# A nanobody against YybR, replacement by replacement

The target is the putative HTH-type transcriptional regulator YybR: MQVSVFMTSPKPKVSVMKPESHRSPCPVACTLDLIGDKWTLLVVRDLALGKSHFSEFQKSPEGIATNILSNRLARLLEHGIVEKYPSETIPSREAYRLTKKGKTLKPILKSIFNWGLKYIEGTKPFDEMEQTS

The starting binder is a 120-residue nanobody: QVQLQESGGGSVQAGGSLRLSCVASGSTSGLRLYDWYRQAPGKQRELVAGIYTNGNTNYGDFVKGRFTISRDNAKNTVYLQMDSLKPEDTAVYYCAAEDLFGDSGEPDYWGHGTQVTVSS

Predicted structure:
Amino acid sequence: MQVSVFMTSPKPKVSVMKPESHRSPCPVACTLDLIGDKWTLLVVRDLALGKSHFSEFQKSPEGIATNILSNRLARLLEHGIVEKYPSETIPSREAYRLTKKGKTLKPILKSIFNWGLKYIEGTKPFDEMEQTS
Amino acid sequence: QVQLQESGGGSVQAGGSLRLSCVASGSTSGLRLYDWYRQAPGKQRELVAGIYTNGNTNYGDFVKGRFTISRDNAKNTVYLQMDSLKPEDTAVYYCAAEDLFGDSGEPDYWGHGTQVTVSS
Repeated sequence: MQVSVFMTSPKPKVSVMKPESHRSPCPVACTLDLIGDKWTLLVVRDLALGKSHFSEFQKSPEGIATNILSNRLARLLEHGIVEKYPSETIPSREAYRLTKKGKTLKPILKSIFNWGLKYIEGTKPFDEMEQTS
Repeated sequence: QVQLQESGGGSVQAGGSLRLSCVASGSTSGLRLYDWYRQAPGKQRELVAGIYTNGNTNYGDFVKGRFTISRDNAKNTVYLQMDSLKPEDTAVYYCAAEDLFGDSGEPDYWGHGTQVTVSS
């Protein structure tokens, strides 16, 4: 299997190749193709807060539909951002957690959070949103 | 900014139990995940257990139900109850913590470690 990137690679007979599913080899564009929708980073946020079961993601206040959540978890699994593990609390259910790779998205989430908090009126820190529980 | 202090290590016979504690102090409000790691001589550090501040837990595969992580929010203290100990569990055990926005896929803060020795 040969996965070629935009630059000259360590493999012989190098050619410039785009990833087959992406609009361009630009890393920003490729990243947005993966996480640039309304829902994917919210699932990552929920995982970073410790949610682990499908039903917990569904209860988040943004109201993700079941089919969208299923699709986004599948994509995150496919790309090694999320992994499944046997639930410790619900024996017949699978749980989800961020992989080491997935945790490296947290600084991106931080930048989005901080920009929103600074420039978008009506947004609140996580602590204030959690206090209503 | 965050300090983690482990206690409760020591020597125990195989089959015995130990309870490790980790007290977190300093600027702890951004922490969302507390972990226990262990490192045996000549081996790499490995995850034993983790607990999120919402109570959800995870365990390393080798634990097989023998260890239980728990947390006392009021005391900012995390525990590792270790039962059915085996000589293979002999290691230095480290408390670690991760900030919600930590940046490396690794814990952001580490304790100094506490020795656990299990004799046959």

Numbering is sequential along each chain, with no antibody scheme. The binder's CDR2 loop lies against target Leu49, Gly50, Ser52, Tyr85 and Glu88. In CDR3, Leu100 and Phe101 cover a largely hydrophobic patch, while Glu98 and Glu106 pair with target lysines. Every structure here, like every gain or loss in binding, is computed rather than measured.

## Asn56 to Glu, Asn58 to Trp

Binder Asn56 hydrogen-bonds to target Gly50 and Ser52, and binder Asn58 rests on target Tyr85. Does replacing them with Glu and Trp compromise binding?

Yes, predicted binding falls sharply. No reliable pose emerges, so contacts cannot explain why.

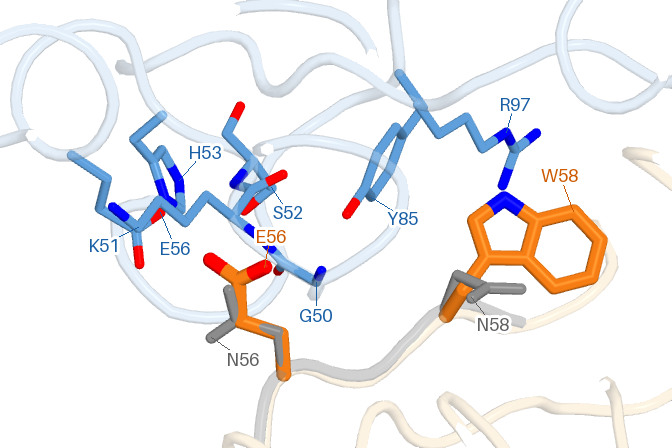
Asn56 to Glu and Asn58 to Trp on the earlier pose, with old side chains gray, new ones orange and target residues, including Ser52 and Tyr85, blue. The close-ups each come from a single predicted structure, whose polar contacts are dashed; the text goes by what most predictions agree on, which may be fewer bonds.

## Asn56 to Glu, Tyr59 to Arg

What happens when Asn56 to Glu instead accompanies Arg in place of binder Tyr59, which leans on target Glu88?

Binding likely drops steeply. The mutant's placement is uncertain, and neither replacement can be singled out.

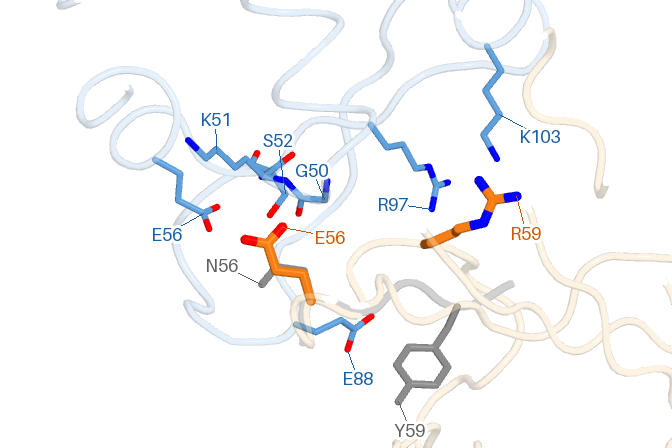
Asn56 to Glu and Tyr59 to Arg on the earlier pose, with target Ser52 and Glu88.

## Tyr52 to Val, Asn54 to Glu, Glu106 to Tyr

Binder Tyr52 and Asn54 touch target Gly50, and binder Glu106 pairs with target Lys100. Is a mutant carrying Val, Glu and Tyr there worse than the best design so far?

Yes, it is predicted to be far worse. Lost aromatic packing or the lost charge pair may contribute.

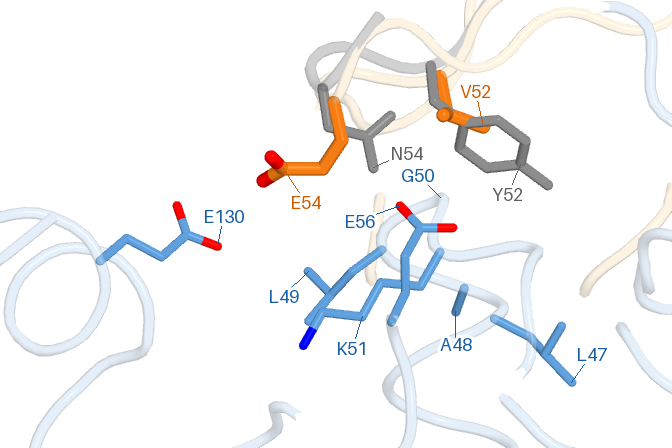
Tyr52 to Val and Asn54 to Glu on the earlier pose, with target Leu49 and Gly50.

## Arg32 to Thr, Gly102 to His

Binder Arg32, in CDR1, forms a salt bridge with target Asp127, while binder Gly102 grazes target Lys103, Lys106 and Pro107. Would Thr and His there tighten or loosen binding?

They loosen modelled binding greatly, perhaps because threonine cannot keep the salt bridge.

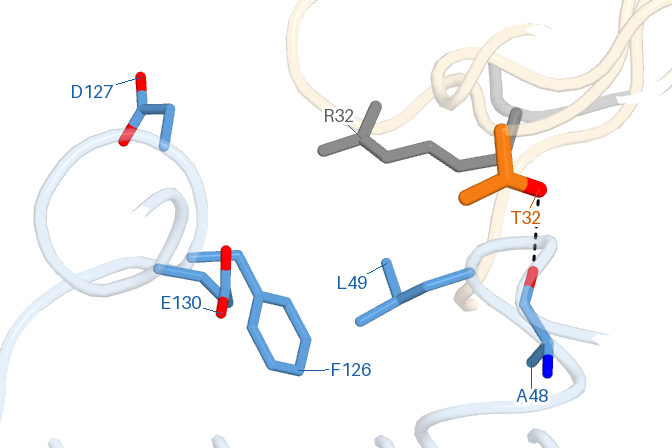
Arg32 to Thr, with target Asp127 and Glu130.

## Asn54 to Tyr, Glu98 to Trp, Phe101 to Trp

Binder Asn54 bonds to the target's Gly50 backbone, Glu98 pairs with its Lys103 and Lys106, and Phe101 sits against its Leu109, Lys110 and Phe113. Do Tyr, Trp and Trp compromise binding?

Yes, predicted binding weakens. With no dependable pose, lost charge pairing and crowding are only possibilities.

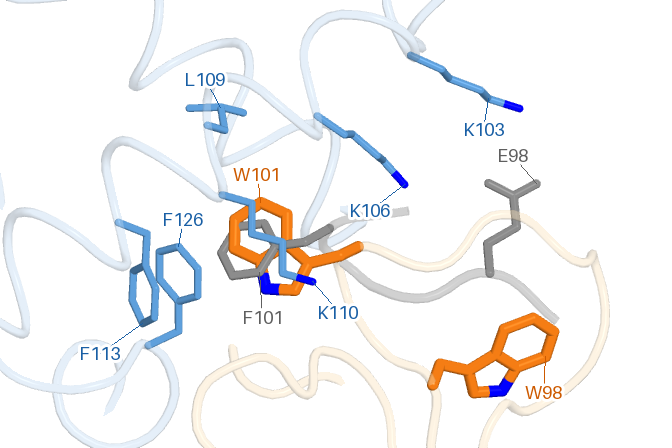
Glu98 to Trp and Phe101 to Trp, with target Lys103, Lys106 and Phe113.

## Asn56 to Ile, Gly105 to Tyr

What happens when Ile replaces binder Asn56, the partner of target Gly50 and Ser52, and Tyr replaces binder Gly105, which brushes target Lys100, Lys103 and Thr104?

Binding likely falls a long way. Isoleucine's side chain cannot hydrogen-bond, and tyrosine may be too bulky here.

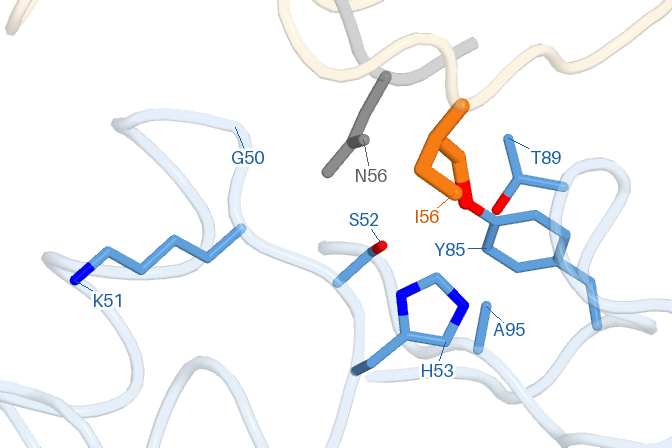
Asn56 to Ile, with target Gly50 and Ser52.

## Asp99 to Tyr, Gly102 to Trp

Binder Asp99 bonds through its backbone to target Lys106, which binder Gly102 lightly touches. Is the mutant with Tyr and Trp there a worse binder?

Yes, much worse in the prediction. The loop may need glycine's smallness or flexibility, though no firm pose confirms this.

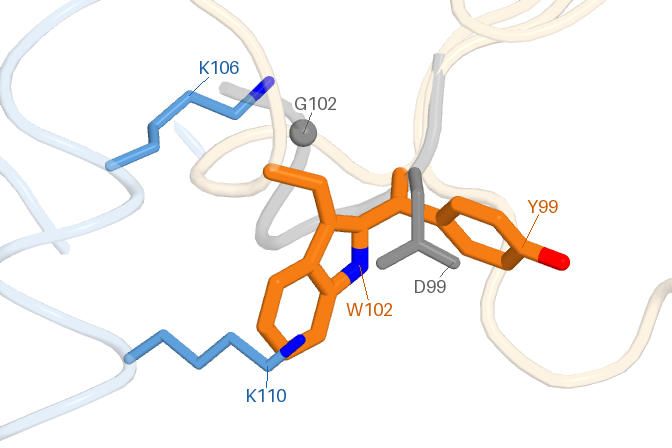
Asp99 to Tyr and Gly102 to Trp on the earlier pose, with target Lys106 and Lys110.

## Tyr59 to His, Phe101 to Val

Binder Tyr59 meets target Glu88, and binder Phe101 covers the patch around target Phe113. Could you tell me whether His and Val there bind more tightly or more loosely?

More loosely, as computed. Valine probably covers less of that patch than a ring does.

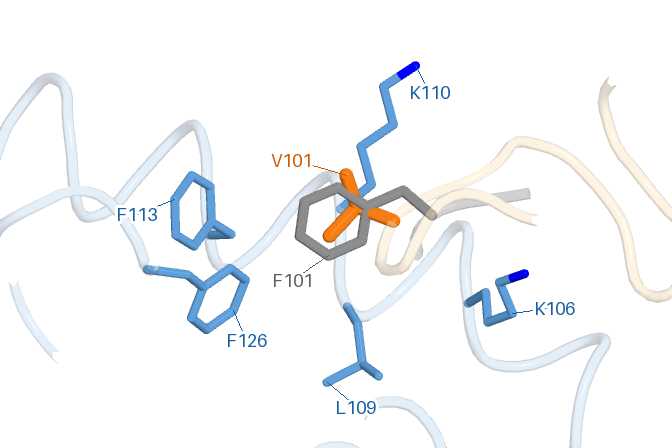
Phe101 to Val, with target Leu109, Lys110 and Phe113.

## Arg32 to Tyr, Gly105 to Asp

Binder Arg32 pairs with target Asp127, and binder Gly105 skims the helix bearing target Thr104. Does replacing them with Tyr and Asp compromise binding?

Yes, the predicted loss is large, possibly because position 32 again loses its charge. The starting design remains the best design so far.

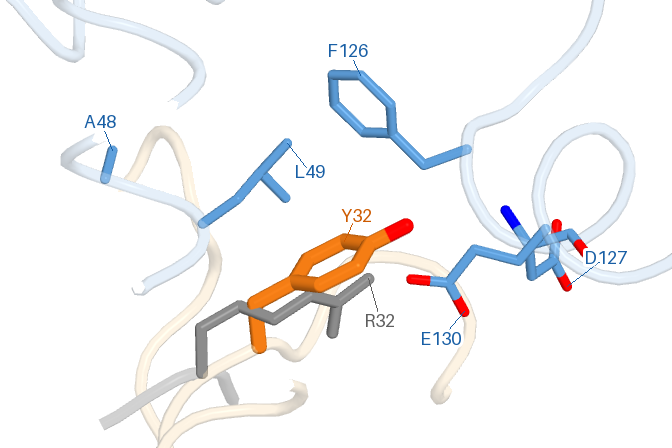
Arg32 to Tyr, with target Leu49 and Asp127.

## Arg32 to Lys, Phe101 to Val

What happens when Lys replaces binder Arg32, opposite target Asp127, and Val replaces binder Phe101, against target Phe113?

Binding likely declines severely. Keeping the positive charge is not enough here: arginine's shape, phenylalanine's ring or both may matter.

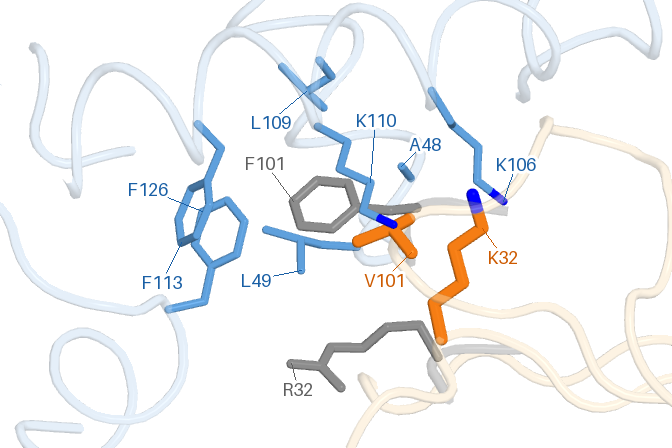
Arg32 to Lys and Phe101 to Val on the earlier pose, with target Leu49 and Phe113.

## Asn58 to Trp, Gly105 to Pro

Binder Asn58 rests on target Tyr85, while binder Gly105 scarcely reaches target Lys100 and Thr104. Is the mutant with Trp and Pro there worse than the best design so far?

No, it is predicted to bind better, and both replacements are kept. Trp58 lies against target Tyr85 and Arg97, and Pro105 against target Lys100 and Thr104, although binder Asp103 stops packing against target Pro107. The added contact surface plausibly explains the gain.

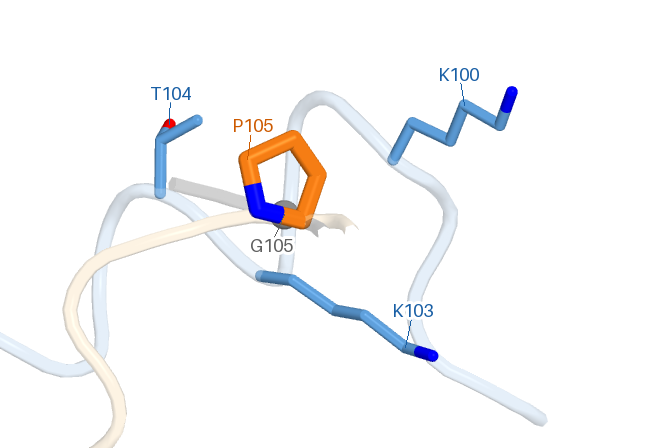
Gly105 to Pro, with target Lys100, Lys103 and Thr104.

## Leu33 to Tyr, Glu98 to Asp

Binder Leu33 grazes target Lys103, and binder Glu98 pairs with target Lys103 and Lys106. Would Tyr and Asp there tighten or loosen binding?

Computed binding is far looser. Aspartate may be too short to reach the lysines, or tyrosine may crowd them.

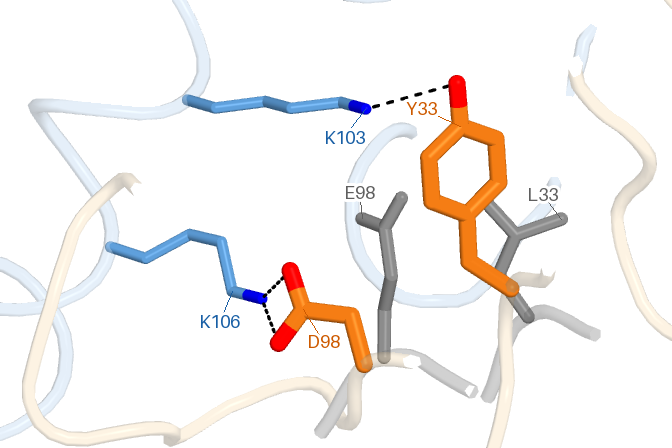
Leu33 to Tyr and Glu98 to Asp, with target Lys103 and Lys106.

## Tyr59 to Arg, Asp99 to Leu

Binder Tyr59 leans on target Glu88, and the backbone of binder Asp99 bonds to target Lys106. Do Arg and Leu there compromise binding?

They don't; predicted binding strengthens greatly, and both are carried forward. Arg59 still rests on target Glu88 and adds a salt bridge and a backbone hydrogen bond to it. Binder Thr57 gains bonds to target Tyr85 and Glu88, while binder Asn56 trades its bond to target Ser52 for packing. Leu99 keeps the backbone bond.

The new charge pair probably helps, but Arg59 also appears in an earlier losing mutant, so the accompanying residues seem to matter.

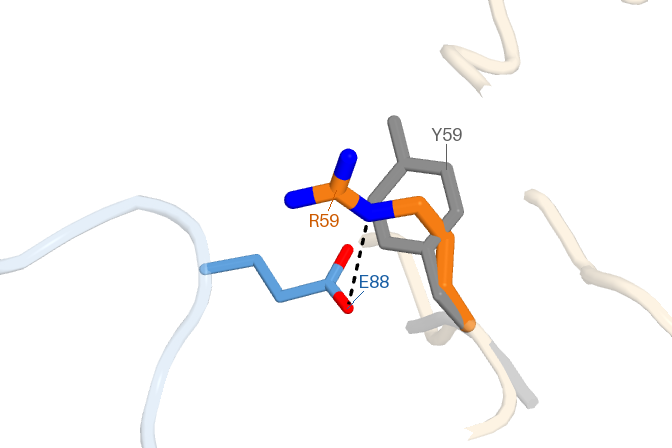
Tyr59 to Arg, with target Glu88.

## Leu31 to Ile, Asn56 to Glu, Pro105 to Ala

Binder Leu31 has no lasting target contact, Asn56 meets the target's Gly50, Ser52 and Glu56, and Pro105 its Lys100 and Thr104. What happens when the three become Ile, Glu and Ala?

Binding likely rises, making this the best design so far. Binder Glu56 nestles among target Ser52, His53, Ser87, Thr89 and Ala95, hydrogen-bonding to His53, Ser87, Thr89 and the backbone of Glu88 and Thr89. Binder Asn54 gains bonds to target Ser52 and Glu56. Ala105 touches target Lys103 and Thr104, and Ile31 still makes no steady contact.

This donor-rich pocket appears to suit a carboxylate. The earlier losses with Glu56 suggest that it may need Trp58 and Arg59 together, though no mutant isolates this.

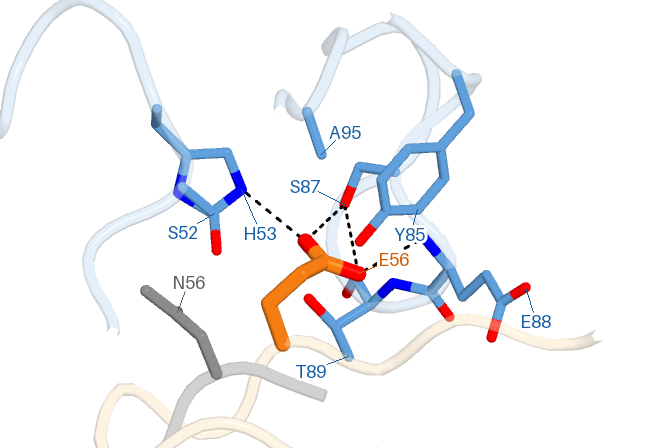
Asn56 to Glu, with target His53, Ser87 and Thr89.

## Glu56 to Leu, Trp58 to Asp

Binder Glu56 fills that polar pocket, and binder Trp58 lies against target Tyr85 and Arg97. Could you tell me whether Leu and Asp there bind more tightly or more loosely?

Far more loosely, by prediction. Leu56 only brushes target Gly50, Ser52 and Tyr85, Asp58 hardly reaches target Arg97, and binder Asn54 loses its new bonds. Losing the hydrogen-bond network and the aromatic packing together is the likely cause.

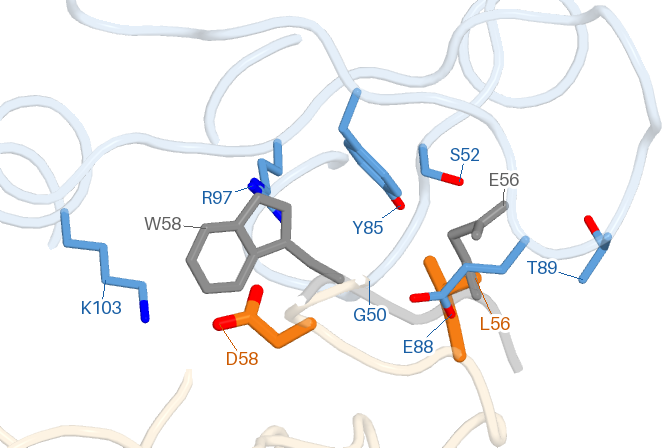
Glu56 to Leu and Trp58 to Asp, with target Ser52, Tyr85 and Arg97.

## What does this target want from a binder?

The best design overall is: QVQLQESGGGSVQAGGSLRLSCVASGSTSGIRLYDWYRQAPGKQRELVAGIYTNGETWRGDFVKGRFTISRDNAKNTVYLQMDSLKPEDTAVYYCAAELLFGDSAEPDYWGHGTQVTVSS

It carries Leu31 to Ile, Asn56 to Glu, Asn58 to Trp, Tyr59 to Arg, Asp99 to Leu and Gly105 to Ala, and is predicted to bind far better than the start.

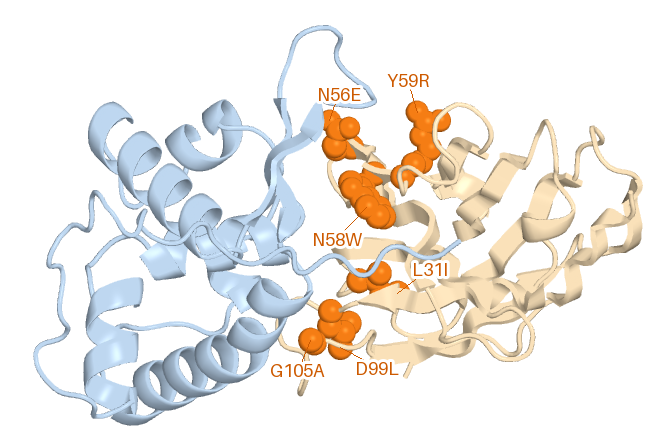
The final complex, with the target pale blue, the binder pale orange and changed side chains as orange spheres.

In CDR2, the predictions favor a combination: a carboxylate at 56 for the pocket around target His53, Ser87 and Thr89, a broad aromatic at 58 for target Tyr85 and Arg97, and arginine at 59 for target Glu88.

In CDR3, they favor glutamates at 98 and 106 facing the target's lysines, Leu100 and Phe101 on its hydrophobic patch, glycine at 102 and a compact side chain at 105. Position 99 bonds through its backbone and accepts leucine. In CDR1 they favor keeping Arg32, which ends up paired with target Glu130.

They disfavor mutants with aliphatic side chains at 56, bulk at 102, or replacements of Arg32, Glu98 or Phe101. Because every mutant combines replacements, each of these preferences is an inference, and a replacement from a losing mutant can be worth retrying with different neighbors.